User: Here is a nanobody designed against a peptidyl-prolyl cis-trans isomerase from Leyella lascolaii.

Target: MNRKEVYRRQNESFMARMADGEGVRELEGGVLYKVLAEGSGSVVAGPRSIVTVHYTGTLVSGTVFDDSRVRPCPEAFRVDTLIEGLRTALCHMRSGDRWQVFVPWQKGYGRKASGDIPGCSALVFDIELINVE

Starting design: EVQLAESGGGLVEPGGSLRLSCAASGRTISMFPMGWGRQAPGKQRELVATISNDGSTKYVDSVKGRFTISRDNAKNTVYLQMNSLKPEDTAVYYCNANYVTIKDVPYDSWGQGTQVTVSS

This is the structural model for those sequences.
């Protein structure tokens, strides 16, 4: 089994283990989440909404590939420009929610490497939804 | 978003050397791959050298053994050492950062470029 196939299986095994985790829930497409903090907002994002978030993204190894919290301000994105797994999670979150979100590689960057993220990487986010417009 | 500013270009004779610098600002570059591309007149821009966050490098065949990319994360700067320059190396050289955030397409950031001219 070559290195790419070993890595893919490691990432898929990670997702299977997280699916059995305490407090972990499943959304469509195999996206998983765990609530870290509940918000008090009533507005739920749609695909065309602009969300303001803080996030930390990590590989299954624990390597951080991006972290908005080391920058001065939360960041705004139109939901439909995000990776599919985060579109799914954000459309179920309310303002003030902070979730740990586990994105299977099919709903992340897929089979191709992107930047320093290898192909077939599951992605782990600690994401806080600050505002929805 | 990262801002990239190149310097160090100029006119040089064949066989000569230049060292290009790319100062990055707005973001710390230590966590994403960096590169150098070049665009000769009438040609498409091509990446010629890349360096990953772990220090691994890649080069196109036309520059292997002559060009060396390096990074100094403390200075938030990337370098391209160009030795044994040839007239065909004449181009505008651009610093590149291709990095992911949470968008479905990675950011692909380029500087304004610095001219390298190797006399024929």
């Amino acid at each position: 089994m070559n290195r790419k196939e070993v890595y893919r299986r490691q990432n898929e095994s990670f997702m299977a283990r997280m699916a059995d985790g305490e407090g972990v829930r499943e959304l469509e497409g195999g996206v998983l989440y765990k609530v870290l903090a509940e918000g008090s907002g009533s507005v739920v994002a749609g695909p065309r909404s602009i969300v303001t978030v803080h996030y930390t993204g990590t590989l299954v190894s624990g390597t951080v590939f991006d972290d908005s919290r080391v920058r001065p301000c939360p960041e705004a994105f139109r939901v439909d420009t995000l990776i599919e797994g985060l579109r799914t999670a954000l459309c179920h979150m309310r303002s003030g929610d902070r979730w740990q979100v586990f994105v299977p590689w099919q709903k992340g960057y897929g089979r191709k490497a992107s930047g320093d993220i290898p192909g077939c990487s599951a992605l782990v986010f600690d994401i806080e939804l600050i505002n929805v417009e | 978003e990262v801002q990239l500013a190149e310097s160090g270009g100029g006119l040089v004779e064949p066989g000569g050397s230049l060292r290009l610098s790319c100062a990055a600002s707005g973001r710390t570059i230590s966590m994403f791959p960096m590169g150098w591309g070049r665009q000769a007149p009438g040609k498409q821009r091509e990446l010629v050298a890349t360096i990953s966050n772990d220090g691994s490098t890649k080069y196109v065949d036309s520059v292997k053994g002559r060009f060396t990319i390096s990074r100094d994360n403390a200075k938030n700067t990337v370098y391209l050492q160009m030795n044994s320059l040839k007239p065909e190396d004449t181009a505008v050289y651009y610093c590149n950062a291709n990095y992911v955030t949470i968008k479905d397409v990675p950011y692909d950031s380029w500087g304004q470029g610095t001219q390298v001219t190797v006399s024929s």

How does the nanobody sit on the target?

Model: The structures and binding effects discussed here are all computed, and none has been tested by experiment. Numbering runs sequentially along each chain, without an antibody scheme.

CDR3 makes most of the contacts. Its Ile102 sits among the target's Tyr55, Phe77, Leu82, Leu86 and Phe125, while its Val100 lies against Phe65, Tyr109, Ser114 and Ile117. The backbone of binder residues 101 to 104 hydrogen-bonds to the target's Tyr109, Ile83 and Thr81.

In CDR1, Arg27 forms a salt bridge with target Asp66 but lies close to the like-charged Arg71. Binder Met31 touches target Val64, and binder Pro33 rests on target Gly115 and Asp116. That aspartate also takes a hydrogen bond from Asn53 in CDR2.

User: What does N53K do as a first step?

Model: It scores about level with the starting design. The lysine still touches target Asp116 but loses the asparagine's hydrogen bond, and no salt bridge takes its place. The starting design remains the template, the best design so far, on which each mutation is made.

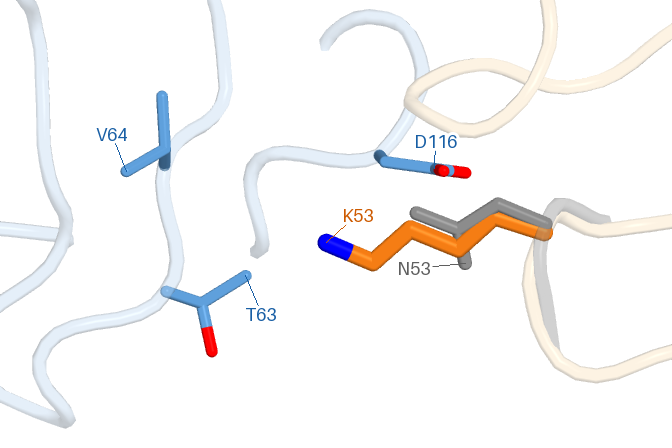
N53K near target Val64 and Asp116, with the old side chain gray, the new one orange and target residues blue. In every panel, a dashed line is a polar contact in that particular model; the text goes by what most predictions agree on, which may be fewer bonds.

User: And M31W, in CDR1?

Model: Predicted binding is essentially unchanged. Tryptophan keeps the methionine's contact with target Val64 and also reaches Val70, but the wider contact brings no clear gain, so Met31 stays.

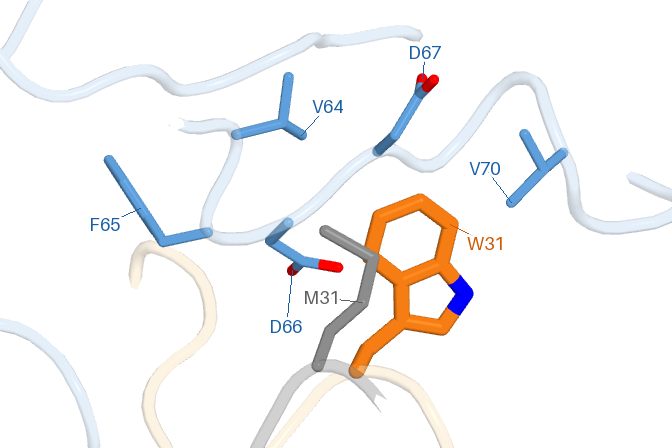
M31W beside target Val64, Phe65 and Val70.

User: What about V100F and K103S together in CDR3?

Model: The pair is predicted to impair binding. In the template, Val100 fits against target Phe65, Tyr109, Ser114 and Ile117, and Lys103 lies along target Phe77. The variant cannot be placed with confidence, so its contacts are unknown. Phenylalanine may be too large, or serine too short, but their effects cannot be separated. Neither is kept.

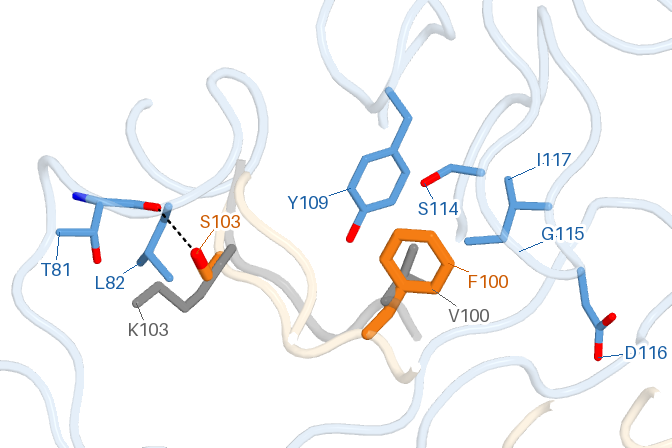
V100F and K103S with target Thr81, Tyr109, Ser114 and Ile117.

User: How does P33K fare?

Model: It is expected to be a stronger binder and becomes the template. Proline touched target Gly115 and Asp116, whereas lysine touches only Gly115, and binder Asn98 gains a hydrogen bond to that glycine's backbone. No salt bridge to Asp116 appears, so the benefit may come from replacing the rigid proline and letting nearby residues settle against this target loop.

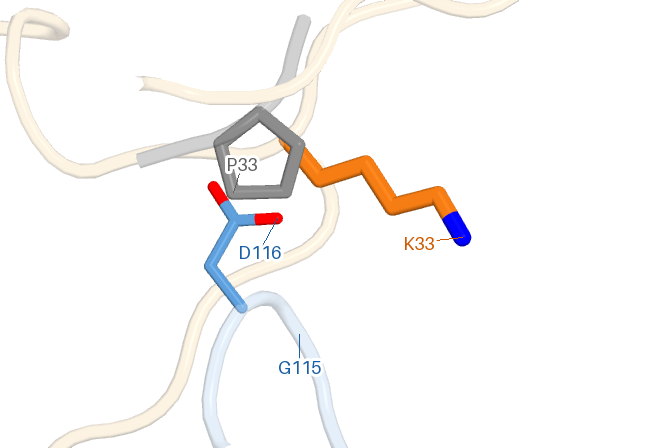
P33K next to target Gly115 and Asp116.

User: What happens with I102Y?

Model: It scores far below the template, and no reliable binding mode emerges. Ile102 occupies the hydrophobic pocket lined by target Tyr55, Phe77, Leu82, Leu86 and Phe125, with its backbone bonded to that of Ile83. Tyrosine probably brings too much bulk, and a polar hydroxyl, into a space suited to a compact aliphatic group. Isoleucine stays.

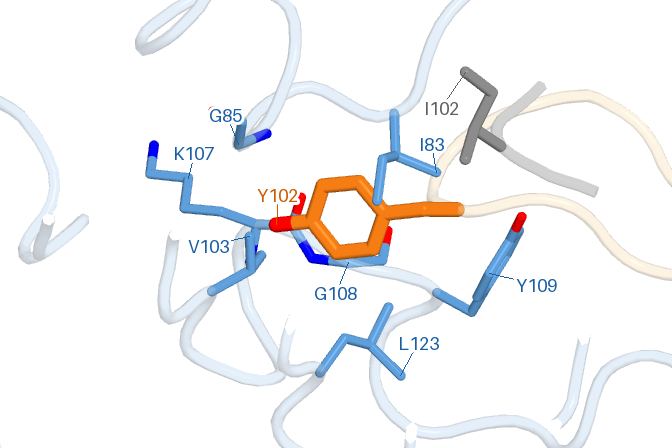
I102Y laid onto the earlier design's pose, near target Ile83, Val103, Tyr109 and Leu123.

User: And K103W, one residue along?

Model: It is predicted to bind much worse, so it is dropped. Lys103 leans on target Phe77 while its backbone hydrogen-bonds to target Tyr109. With tryptophan the modeled complex is too uncertain to read. A broad, rigid ring may not fit where a slender, flexible chain does.

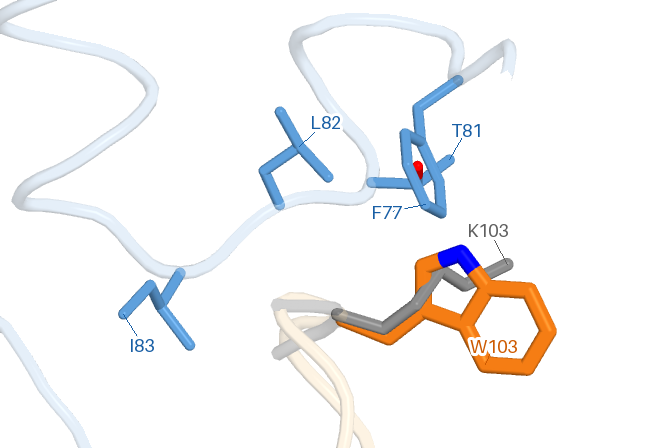
K103W beside target Phe77 and Thr81.

User: What does P106V do, farther along CDR3?

Model: It is computed to be favorable and is carried forward. Proline only grazed target Ser114, while valine sits firmly against it, and binder Lys33 now reaches target Asp116. Binder Lys103 loses its backbone bond to target Tyr109, and binder Asp104 loses some contact with target Thr81. A closer fit at Ser114, or a less constrained loop, may outweigh those losses.

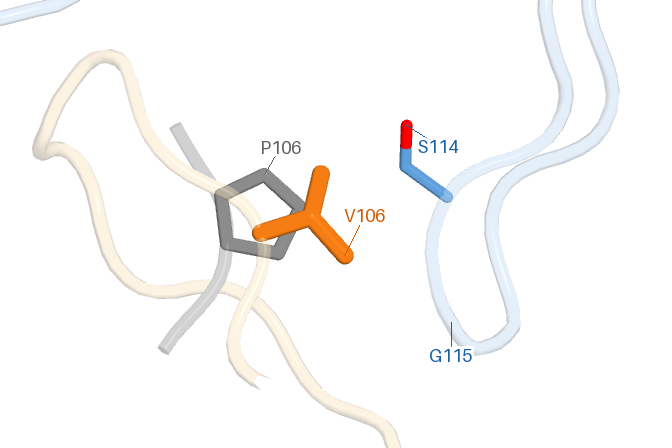
P106V near target Ser114 and Gly115.

User: What about D104A?

Model: It is predicted to improve binding, and Ala104 joins the template. Alanine gives up the aspartate's contact with target Ile83 but keeps the backbone hydrogen bond to target Thr81. Binder Lys103 regains its bond to target Tyr109, which binder Val106 now touches too. Position 104 seems to work through its backbone, and removing a charge beside the nonpolar Ile83 may help the loop seat itself.

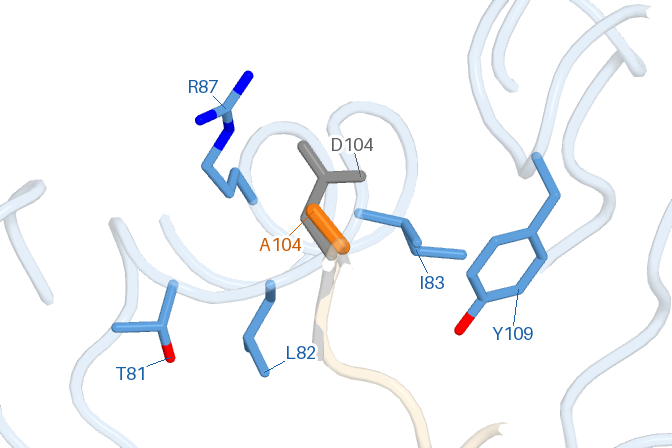
D104A with target Thr81, Ile83 and Arg87.

User: How does Y99S turn out?

Model: It is expected to be a much weaker binder, with no dependable placement on the target. Binder Tyr99 only brushes target Gly115, so its interface contacts do not explain the loss. The ring may support the shape of CDR3 itself. Tyrosine is retained.

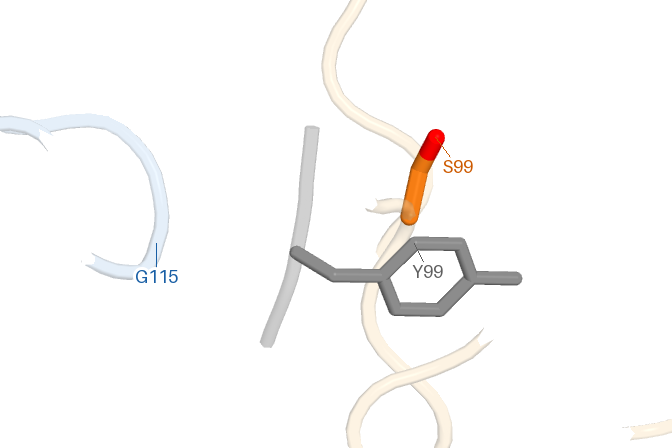
Y99S near target Gly115.

User: And K33L, back in CDR1?

Model: It scores much the same as the template, which keeps Lys33. Leucine holds the contact with target Gly115 and loses the one with Asp116. This suggests that a positive charge is not essential here and that a fairly long nonpolar side chain serves about as well.

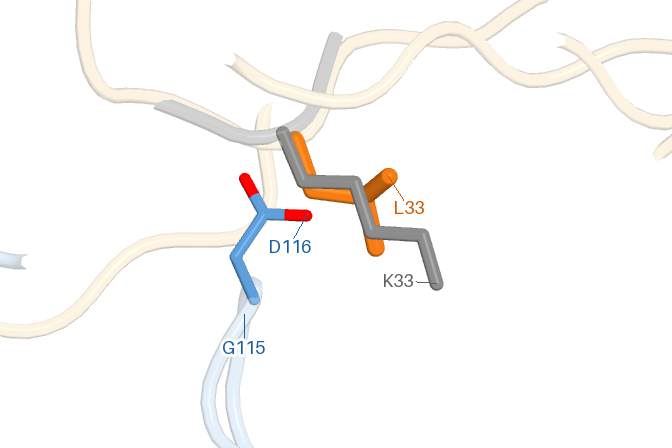
K33L next to target Gly115 and Asp116.

User: What does S52F do in CDR2?

Model: It is computed to be roughly neutral. Serine's hydrogen bond to target Asp116 gives way to a glancing contact from the ring. Binder Lys33 trades its packing against Asp116 for a hydrogen bond from its own backbone, which may compensate, and binder Met31 loses touch with target Phe65. Ser52 stays.

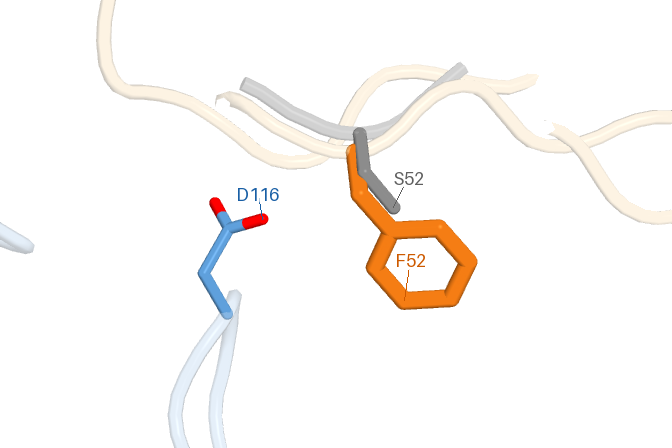
S52F beside target Asp116.

User: What about M31F combined with K103E?

Model: The pair scores above the template, and both mutations are carried forward. Methionine touched target Val64, Phe65 and Asp66, and phenylalanine extends that patch to Asp67 and Val70. Glutamate keeps the lysine's contacts with target Phe77 and Thr81 and its backbone bond to Tyr109, despite the reversed charge. Binder Asn53 loses a hydrogen bond to the backbone of target Val64. The ring's wider coverage is a plausible contributor, but neither mutation can be credited alone.

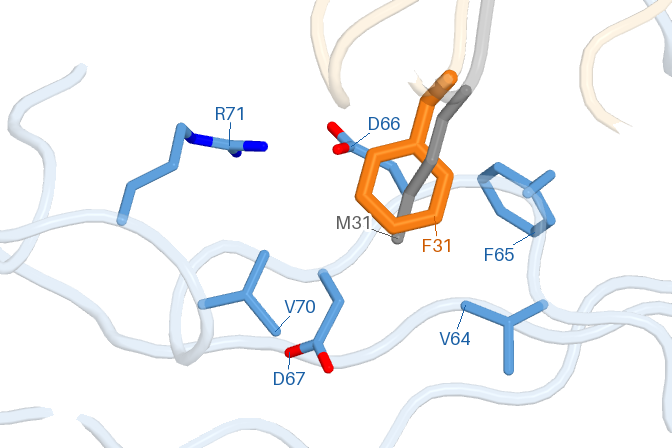
M31F against target Val64, Phe65, Asp66, Asp67 and Val70.

User: And F31Y together with E103F?

Model: That combination is computed to be strongly unfavorable and is discarded. Tyr31 keeps most of the phenylalanine's contacts but loses target Val70. Phe103 still touches target Phe77 and Thr81, yet its backbone bond to Tyr109 is gone, as is binder Val106's contact with that tyrosine. The earlier tryptophan result makes a ring at 103 suspect, although the hydroxyl at 31 could share the blame.

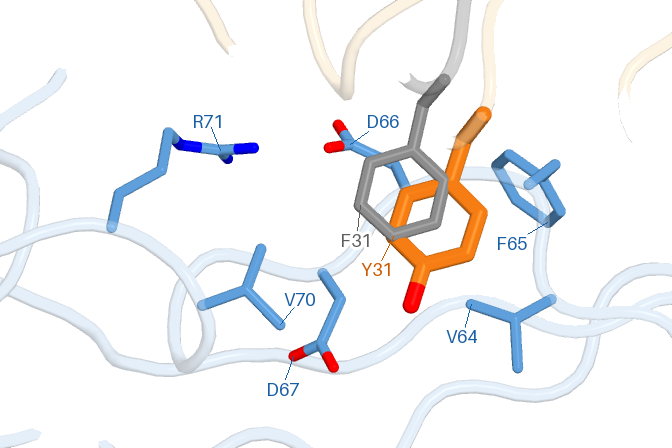
F31Y near target Val64, Asp66, Asp67 and Val70.

User: What does E103T do on its own?

Model: It is predicted to bind worse, so Glu103 stays. Threonine preserves the contacts with target Phe77 and Thr81 and the backbone bond to Tyr109, but binder Val100 loses contact with target Ile117. A short side chain that branches next to the backbone may shift the loop enough to loosen it elsewhere.

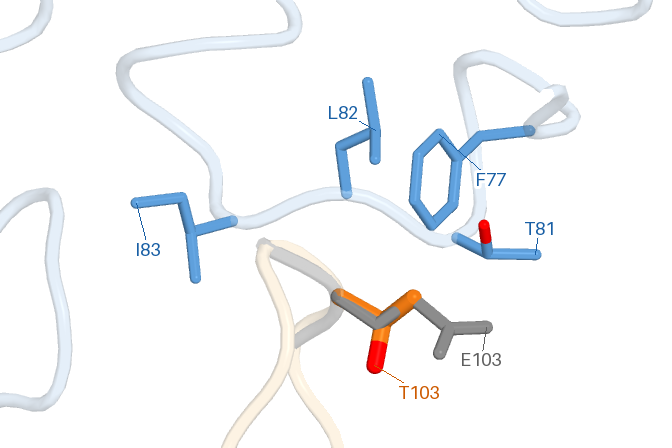
E103T beside target Phe77 and Thr81.

User: How does V106M fare?

Model: It scores below the template and is not adopted. Methionine keeps the valine's contacts with target Tyr109 and Ser114 and adds Lys112, while binder Val100 comes away from target Ser114 and Ile117. The longer chain seems to gain its extra contact at the expense of a more central one.

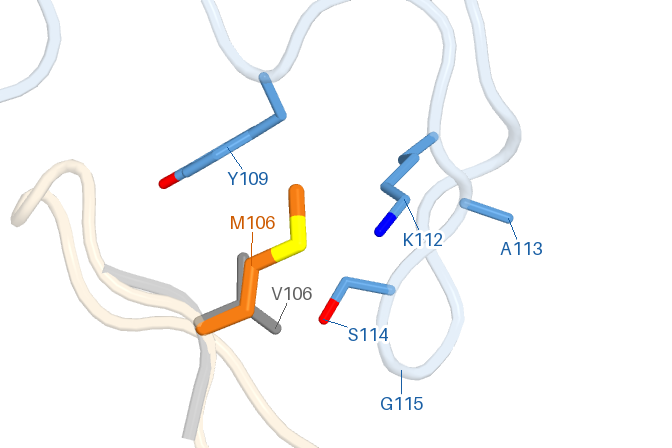
V106M with target Tyr109, Lys112 and Ser114.

User: What about K33T?

Model: It is expected to be a weaker binder, so lysine remains. Threonine hydrogen-bonds to target Asp116, and binder Asn53 gains a bond to the same residue, but binder Ser52 loses its own. The lysine's packing against target Gly115 and Asp116 also disappears. Since leucine kept the Gly115 contact and held level, covering that glycine may matter more than adding bonds to the aspartate.

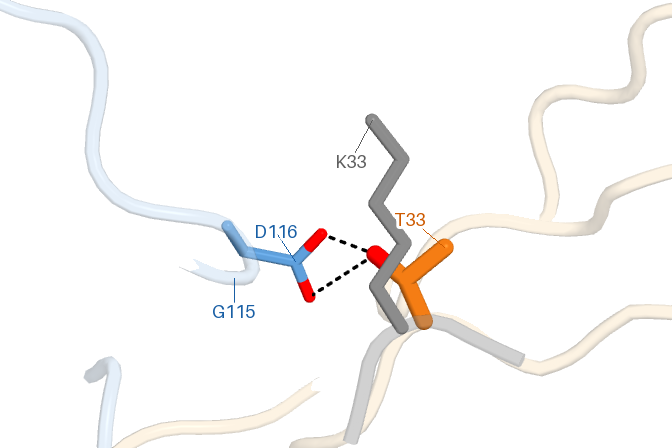
K33T next to target Gly115 and Asp116.

User: And E103V?

Model: It is predicted to impair binding, and the template is unchanged. Valine still touches target Phe77 and Thr81 but loses the backbone bond to Tyr109. Binder Val100 parts from target Ile117, and binder Val106 from target Tyr109. Valine branches as threonine does, which supports the inference that this position prefers a long, unbranched stem.

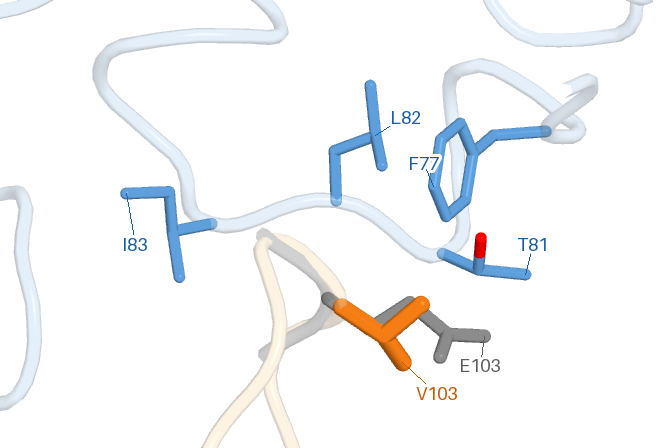
E103V beside target Phe77 and Thr81.

User: What does N53R do?

Model: It is computed to be unfavorable, so Asn53 is kept. Arginine retains the hydrogen bond from its backbone to target Asp116 and adds one to the backbone of target Val64, but it loses the asparagine's packing against Asp116. That loss may be the cost, since lysine kept the contact and was neutral on the starting design.

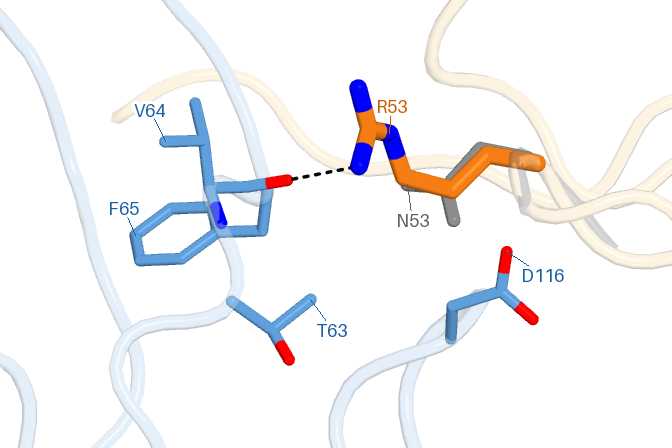
N53R near target Val64, Phe65 and Asp116.

User: Which design comes out best overall?

Model: The one carrying M31F, P33K, K103E, D104A and P106V. It is predicted to bind far better than the starting design, and its interface is modeled with confidence.

Final design: EVQLAESGGGLVEPGGSLRLSCAASGRTISFFKMGWGRQAPGKQRELVATISNDGSTKYVDSVKGRFTISRDNAKNTVYLQMNSLKPEDTAVYYCNANYVTIEAVVYDSWGQGTQVTVSS

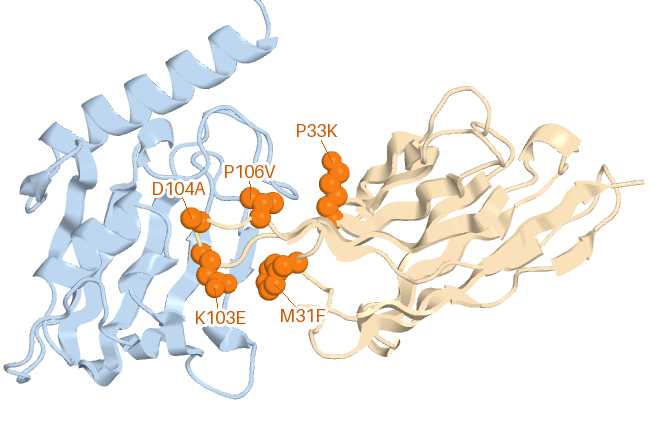
The final complex, with the target pale blue, the binder pale orange and the side chains that differ from the start as orange spheres.

User: So what does this target want from a binder?

Model: The predictions favor a CDR3 that places compact aliphatic side chains in its hydrophobic site: Ile102 in the pocket around target Tyr55, Phe77 and Phe125, Val100 against target Phe65 and Ile117, and Val106 against target Tyr109 and Ser114. Backbone hydrogen bonds to target Thr81, Ile83 and Tyr109 hold the loop in place. Binder position 103 suits a long, flexible residue such as glutamate or lysine, 104 suits a small, uncharged alanine, and Tyr99 is worth keeping despite its slight contact.

Around that core, the models favor lysine or leucine at binder position 33 to cover target Gly115. Ser52 and Asn53 supply hydrogen bonds to target Asp116, though both allow some substitution. Phe31 spreads over the target surface from Val64 to Val70, but its predicted benefit appears only in combination with Glu103.

The predictions argue against tyrosine at binder position 102, bulky rings or short branched residues at 103, serine at 99, methionine at 106, proline at 33 or 106, threonine at 33 and arginine at 53. An added contact at the edge is not expected to help if it loosens the fit of CDR3.